# Fitting an antibody to a charged face of a GAF domain protein

The site on this GAF domain-containing protein from Burkholderia poses a mixed chemical problem. Aromatic and small nonpolar side chains sit among arginines, bordered by loops rich in aspartate and glutamate. A binder has to cover the greasy surfaces while giving any charge it buries a partner to replace the lost water.

Target sequence: MRAGRFTDTHTAAYVAAHPHRDEVEILRAMVERTIVACAVASFLGAGHVVRLHDGQRWATPLTSRLDVIMAPLMATGEETLYVRSRDGEGCVGAIRFIYGDRGWNVLGEYDDELTPLLAGALALAASLRQLMSAYFS

Starting antibody Fv: VH: QVQLVQSGAEVKKPGASVKVSCKASGYNFTKGIMNWVRQAPGQGLEWMGEIYPKFGDPYYDEKFQGRVTMTRDTSISTAYMELSRLRSDDTAVYYCARPTEKNLSSLDYWGQGTTVTVSS VL: DIQMTQSPSFLSASVGDRVTITCRASQSVSNYLAWYQQKPEKAPKRLIYKASTLQSGVPSRFSGSGSGTEFTLTISSLQPEDFATYYCQQDSKNIFTFGQGTKLEIK

Modelled complex:
């Protein structure tokens, strides 16, 4: 069972082919959530802990659990994930998530220290953007 | 050489607010977490919270949530701590402090302290 | 929240004595424990971090030990300039918590 996976191409194609804007927004949210989950999983896999800020308050405690981050995700149009070392070395970096963008781009500005851990999420985002652009052209 | 220089002493009435500044030099301010710690007269050290200057999102100790606001201005490498609805037991020396790159779980560099006195 | 309790709260000793101050955490903090010295009207100065690593420039008579929930700061031969208040501090949950302090007085 693959939680947080992008829905299959047929479901995405069905939703996108209908002129209903809510369906396209749902697909975008699903794509964005998949990319965020990939990034968060990479940070957790490196032994780090994370905390989500929704721009007004902390949406989560500091946590090592993916589901704790994903549950409140997307409460606002822009959120920040803070990555901290579990070994007490302090802040590893932070990444901004920007939702609802026309370009299917959810990964915003981030600290360079996160780049090695973001490789998978960046590649996934590029693939999904290419797929969505080709389908909607 | 890292330096943290704080604003001068403040005398306030109960119910007022105070905003303490901390000007940093000698390191890349945007990447250094800034912490605020206070010490009431004759008492121990009390951590208030931290801020990551690049994005400006703070993290407060629960006992100050709702009364404290930590901000920064990266163009002048300055962090701020504002405490509202002051009470007499907020009388303390307020410090800004930050860790070194070698150990981020403790505070190596401290400002000189800012005395805030709250009296009627 | 993790509580940090130091003992003793006050300690009186003579120059040359071996002094030990203890710090107990209510939960394990692994080795994320630091010790600070604070002289009157001065900002704290970090002596030890990661439980046992001596800060550069701190005299070798200072040492730290312990892990988990119990930690000690030892001054092997007390000097007159060691009169100060000592604090332990943890950061195992990204919340800095200080002990209540130990005031060391020289007889």
């Amino acid at each position: 069972m693959r939680a947080g996976r992008f829905t299959d191409t047929h479901t995405a194609a069905y939703v996108a082919a209908h002129p209903h804007r809510d369906e396209v927004e749902i697909l975008r949210a699903m794509v964005e959530r998949t990319i965020v989950a990939c990034a968060v999983a990479s940070f957790l896999g490196a032994g780090h802990v994370v905390r989500l800020h929704d721009g007004q308050r902390w949406a989560t405690p500091l946590t090592s659990r993916l589901d704790v981050i994903m549950a409140p995700l997307m409460a606002t149009g822009e959120e920040t994930l803070y990555v901290r070392s579990r070994d007490g070395e302090g802040c590893v970096g932070a990444i901004r998530f920007i939702y609802g963008d026309r370009g299917w781009n959810v990964l915003g500005e981030y600290d360079d220290e996160l780049t090695p851990l973001l490789a998978g999420a960046l590649a996934l985002a590029a693939s999904l953007r290419q797929l969505m652009s080709a389908y909607f052209s | 050489q890292v330096q943290l220089v704080q604003s001068g002493a403040e005398v306030k009435k109960p119910g007022a607010s105070v905003k303490v500044s901390c000007k940093a030099s000698g390191y890349n301010f945007t990447k250094g977490i800034m912490n605020w710690v206070r010490q009431a007269p004759g008492q121990g050290l009390e951590w208030m919270g931290e801020i990551y200057p690049k994005f400006g999102d703070p993290y407060y100790d629960e006992k100050f949530q709702g009364r404290v606001t930590m901000t920064r201005d990266t163009s002048i490498s300055t962090a701020y701590m504002e405490l509202s609805r002051l009470r007499s037991d907020d009388t303390a020396v307020y410090y800004c402090a930050r860790p070194t790159e070698k150990n981020l779980s403790s505070l190596d560099y401290w400002g000189q302290g800012t005395t805030v006195t709250v009296s009627s | 929240d993790i509580q940090m309790t130091q003992s003793p709260s006050f300690l009186s000793a003579s120059v040359g004595d071996r002094v030990t101050i203890t710090c107990r955490a209510s939960q394990s903090v692994s080795n994320y424990l630091a010790w600070y010295q604070q002289k009157p009207e001065k900002a704290p100065k970090r002596l030890i971090y990661k439980a046992s690593t001596l800060q550069s420039g701190v005299p070798s008579r200072f040492s730290g030990s312990g892990s988990g929930t119990e930690f000690t700061l030892t001054i092997s031969s007390l000097q007159p300039e060691d009169f100060a208040t000592y604090y332990c501090q943890q950061d195992s949950k990204n919340i800095f918590t200080f002990g209540q302090g130990t005031k060391l007085e020289i007889k």

HC and LC mark the antibody's heavy and light chains, each numbered sequentially. Every design makes one substitution in the parent sequence, the best design up to that point. All structures and outcomes here are computed, not measured at the bench.

## LC aspartate 91 to glycine

Would this CDR-L3 substitution tighten or loosen the modelled grip?

Prediction: Tighten it.

LC Asp91 forms a salt bridge with target Arg84, whereas glycine only grazes target Gly88. Elsewhere, HC Asp57 gains packing against target Trp58 and loses a hydrogen bond to target Thr80. These contacts do not readily explain the gain. LC Gly91 joins the parent sequence.

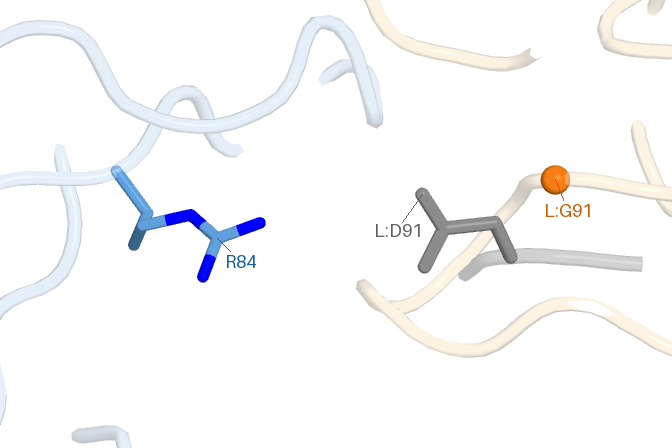
LC aspartate 91 (gray) to glycine (orange), with target Arg84 (blue). The close-ups each come from a single predicted structure, whose polar contacts are dashed; a bond that most other predictions lack is treated as absent in the text.

## LC asparagine 94 to isoleucine

What is the expected outcome of isoleucine at this CDR-L3 position?

Prediction: Probably much weaker binding.

LC Asn94 rests against target Arg84, and with isoleucine no reliable pose emerges. A polar amide may suit that charged neighbour better than a branched hydrocarbon does. Asparagine stays.

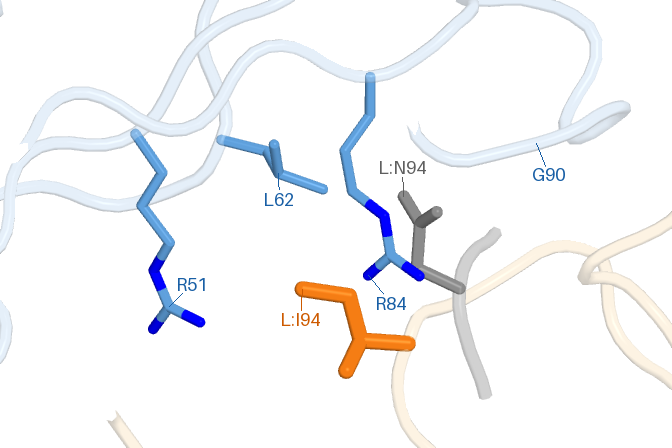
LC asparagine 94 to isoleucine, with target Arg51, Leu62 and Arg84.

## HC phenylalanine 55 to asparagine

Is this CDR-H2 variant predicted to bind less well than the parent sequence?

Prediction: Yes, far less well.

HC Phe55 lies against target Thr80, Tyr82, Ala94, Arg96 and Glu109. The variant cannot be placed with confidence, plausibly because a small amide cannot cover that broad patch. Phenylalanine stays.

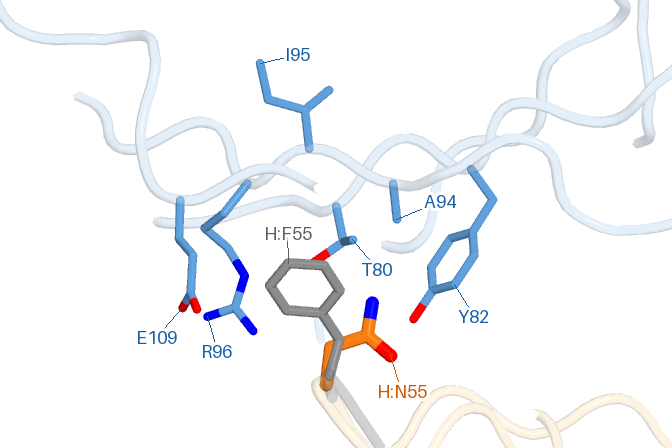
HC phenylalanine 55 to asparagine, overlaid on the parent's pose, with target Thr80, Tyr82 and Ala94.

## HC lysine 31 to asparagine

Would this CDR-H1 substitution strengthen the modelled grip?

Prediction: No, it weakens it.

HC Lys31 forms a salt bridge with Glu113 on a target helix. Shorter, neutral asparagine merely brushes target Asp111, so the lost charge pair is the likely cost. Lysine stays.

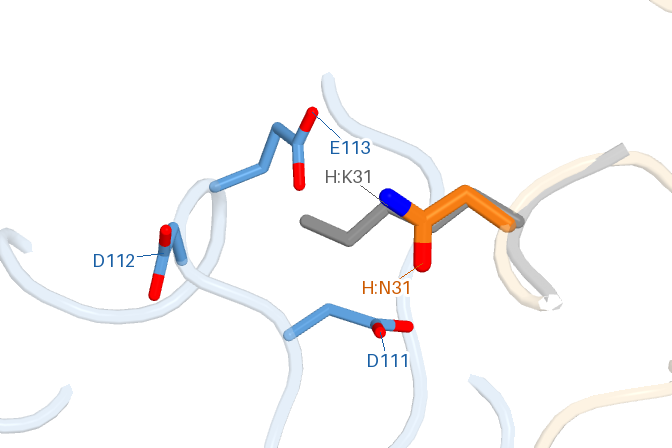
HC lysine 31 to asparagine, with target Asp111, Asp112 and Glu113.

## HC serine 105 to histidine

Would histidine here in CDR-H3 tighten or loosen the computed hold?

Prediction: Loosen it greatly.

HC Ser105 makes only glancing contact with target Gly88, yet histidine leaves the pose uncertain. There may be too little room for a ring beside this target loop. Serine stays.

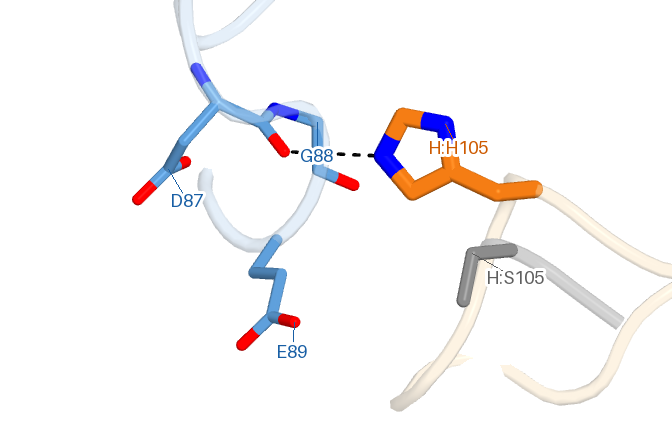
HC serine 105 to histidine, with target Asp87, Gly88 and Glu89.

## HC tyrosine 52 to arginine

What should we expect from arginine at this CDR-H2 position?

Prediction: Probably sharply diminished binding.

HC Tyr52 packs against target Tyr82 and Ala94 and hydrogen bonds to target Asp111. Arginine could in principle pair with that aspartate, but it yields no dependable pose, suggesting that the ring's packing matters. Tyrosine stays.

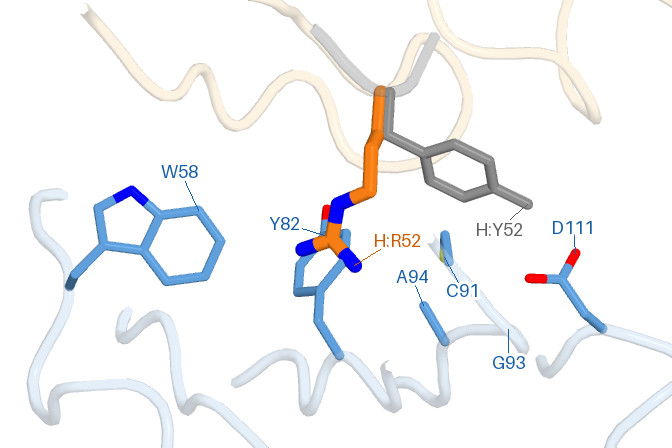
HC tyrosine 52 to arginine, overlaid on the parent's pose, with target Tyr82, Ala94 and Asp111.

## HC phenylalanine 55 to histidine

Is this design expected to bind less well than the parent sequence?

Prediction: Yes, by a wide margin.

Histidine keeps a flat ring, but no trustworthy pose replaces phenylalanine's fit over target Tyr82 and Ala94. Its smaller, more polar ring seems a poor match. The parent sequence stands.

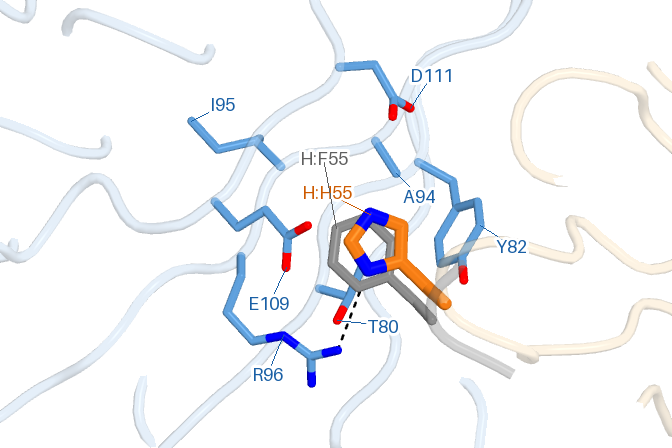
HC phenylalanine 55 to histidine, with target Tyr82, Ala94 and Arg96.

## HC phenylalanine 55 to isoleucine

Would isoleucine here strengthen the predicted grip?

Prediction: No, it weakens it severely.

Isoleucine is nonpolar, yet the complex is again uncertain. A branched chain probably cannot span the patch from target Thr80 to Glu109 as the ring does. Phenylalanine remains.

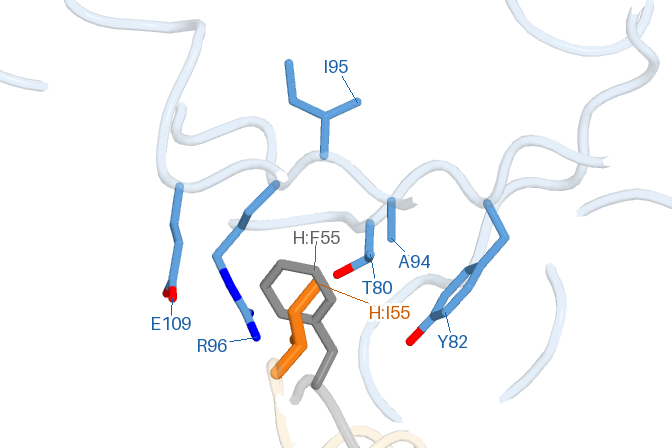
HC phenylalanine 55 to isoleucine, with target Thr80, Ala94 and Glu109.

## HC aspartate 57 to serine

Would this CDR-H2 substitution tighten or loosen the modelled grip?

Prediction: Loosen it a great deal.

HC Asp57 hydrogen bonds to target His53 and Tyr82, and sits against both and target Trp58. Serine gives no reliable pose, perhaps because it lacks the carboxylate's reach and charge. Aspartate stays.

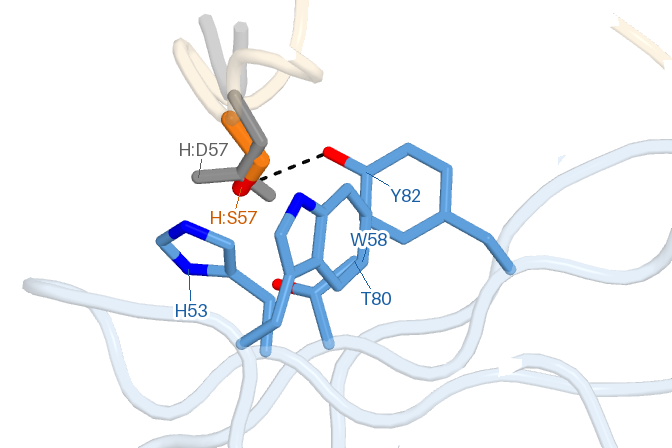
HC aspartate 57 to serine, with target His53, Trp58 and Tyr82.

## HC phenylalanine 55 to glutamate

What is the expected outcome of placing an acid here?

Prediction: Probably far weaker binding.

The patch that phenylalanine covers includes target Arg96, a possible partner, but also target Glu109, a like charge. The variant has no convincing pose, and burying a carboxylate in place of a nonpolar ring is probably costly. The parent sequence is unchanged.

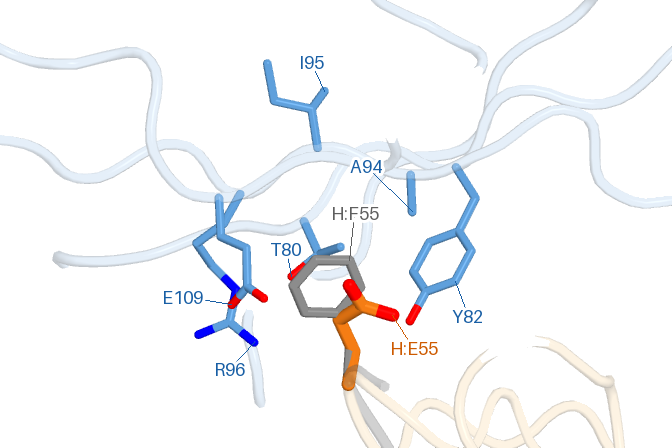
HC phenylalanine 55 to glutamate, overlaid on the parent's pose, with target Ala94, Arg96 and Glu109.

## LC tyrosine 32 to asparagine

Is this CDR-L1 variant predicted to bind less well than the parent sequence?

Prediction: No, about as well.

Asparagine loses tyrosine's packing against target Asp87 and Gly88 but keeps the hydrogen bond to the Asp87 backbone. That bond may matter more than the ring. With no clear gain, tyrosine stays.

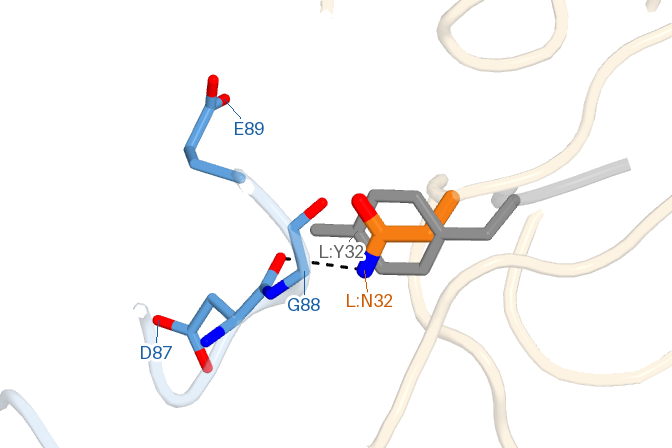
LC tyrosine 32 to asparagine, with target Asp87, Gly88 and Glu89.

## LC lysine 93 to aspartate

Would this CDR-L3 charge reversal strengthen the computed grip?

Prediction: Yes, it strengthens binding.

LC Lys93 has no consistent target contact, while aspartate makes a backbone hydrogen bond to target Arg51. Swapping a positive charge for a negative one near that arginine plausibly helps.

The pose also shifts, so the gain may not be purely local. HC Asp57 trades its hydrogen bond to target His53 and packing against target Trp58 for a hydrogen bond to target Thr80 and a salt bridge with target Arg96. HC Glu101 pairs backbone to backbone with target Cys91, and HC Glu50 loses its salt bridge with target Arg84. LC Asp93 is carried forward.

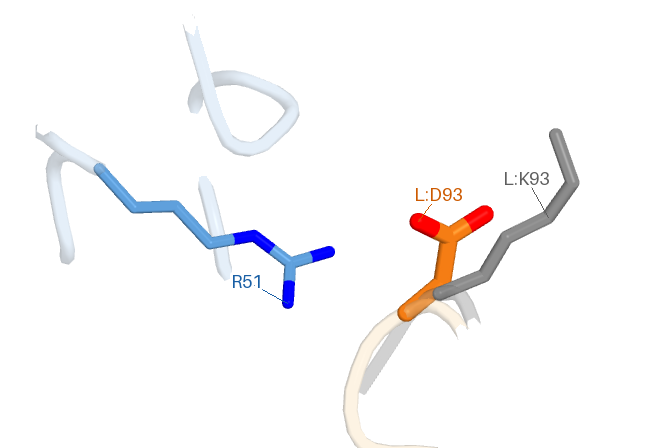
LC lysine 93 to aspartate, with the old binder overlaid on the new pose beside target Arg51.

## HC aspartate 57 to asparagine

Would the neutral amide tighten or loosen the modelled hold?

Prediction: Loosen it sharply.

HC Asp57 now hydrogen bonds to target Thr80 and Tyr82 and pairs with target Arg96. Asparagine is nearly the same size, yet it cannot be placed reliably. This points to the carboxylate's charge and two acceptor oxygens. Aspartate remains.

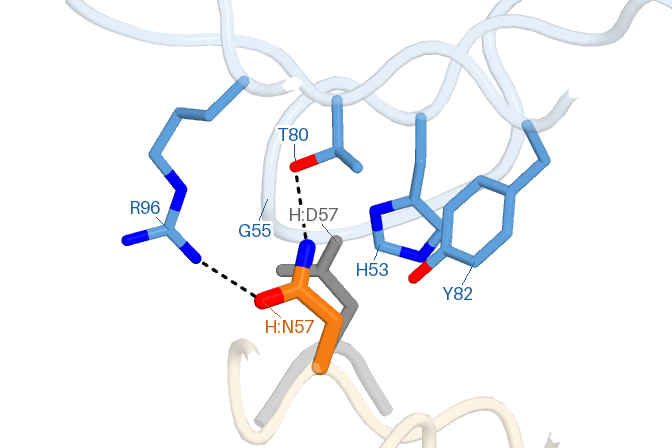
HC aspartate 57 to asparagine, with target Thr80, Tyr82 and Arg96.

## HC proline 58 to isoleucine

What should we expect from this CDR-H2 substitution?

Prediction: Probably improved binding.

Both residues make a backbone hydrogen bond to target His53, so the contacts leave the gain unexplained. Removing proline's constraint might let the loop settle better. HC Ile58 joins the parent sequence.

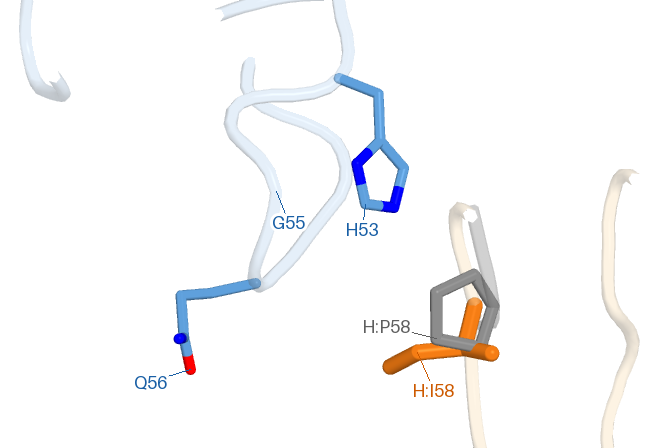
HC proline 58 to isoleucine, with target His53, Gly55 and Gln56.

## HC tyrosine 59 to isoleucine

Is this CDR-H2 variant expected to bind less well than the parent sequence?

Prediction: No, roughly as well.

HC Tyr59 leans on target Trp58. Isoleucine keeps that contact and adds target Arg57, while LC Lys50 gains a salt bridge with target Asp87. Either side chain seems able to cover the tryptophan, and the extra contacts bring no clear benefit. Tyrosine stays.

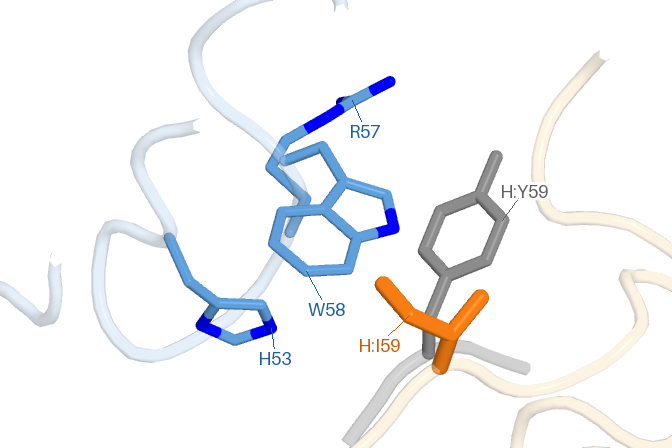
HC tyrosine 59 to isoleucine, with target His53, Arg57 and Trp58.

## What the predictions favor

The best design combines LC aspartate 91 to glycine, LC lysine 93 to aspartate and HC proline 58 to isoleucine. It has a confidently modelled interface and is predicted to bind far better than the start.

Its sequence: VH: QVQLVQSGAEVKKPGASVKVSCKASGYNFTKGIMNWVRQAPGQGLEWMGEIYPKFGDIYYDEKFQGRVTMTRDTSISTAYMELSRLRSDDTAVYYCARPTEKNLSSLDYWGQGTTVTVSS VL: DIQMTQSPSFLSASVGDRVTITCRASQSVSNYLAWYQQKPEKAPKRLIYKASTLQSGVPSRFSGSGSGTEFTLTISSLQPEDFATYYCQQGSDNIFTFGQGTKLEIK

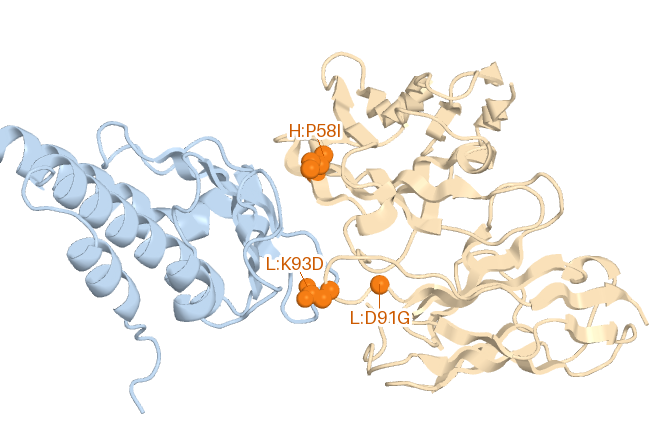
The whole final complex, with the target pale blue, the binder pale orange and side chains that differ from the start as orange spheres.

CDR-H2 appears to carry the interface. The predictions favor phenylalanine's broad nonpolar ring at HC 55, tyrosine at HC 52, and aspartate at HC 57 facing target Thr80, Tyr82 and Arg96. Around that core, they favor complementary charges, with HC Lys31 meeting target Glu113 and LC Asp93 forming a salt bridge with target Arg51 in the final model. They also prefer polar asparagine at LC 94, small residues at HC 105 and LC 91, and isoleucine over proline at HC 58.

The rings at LC 32 and HC 59 look replaceable, by asparagine and isoleucine respectively. What the predictions advise against is replacing the rings at HC 52 or HC 55, neutralizing HC 31 or HC 57, adding bulk at HC 105, and making LC 94 nonpolar.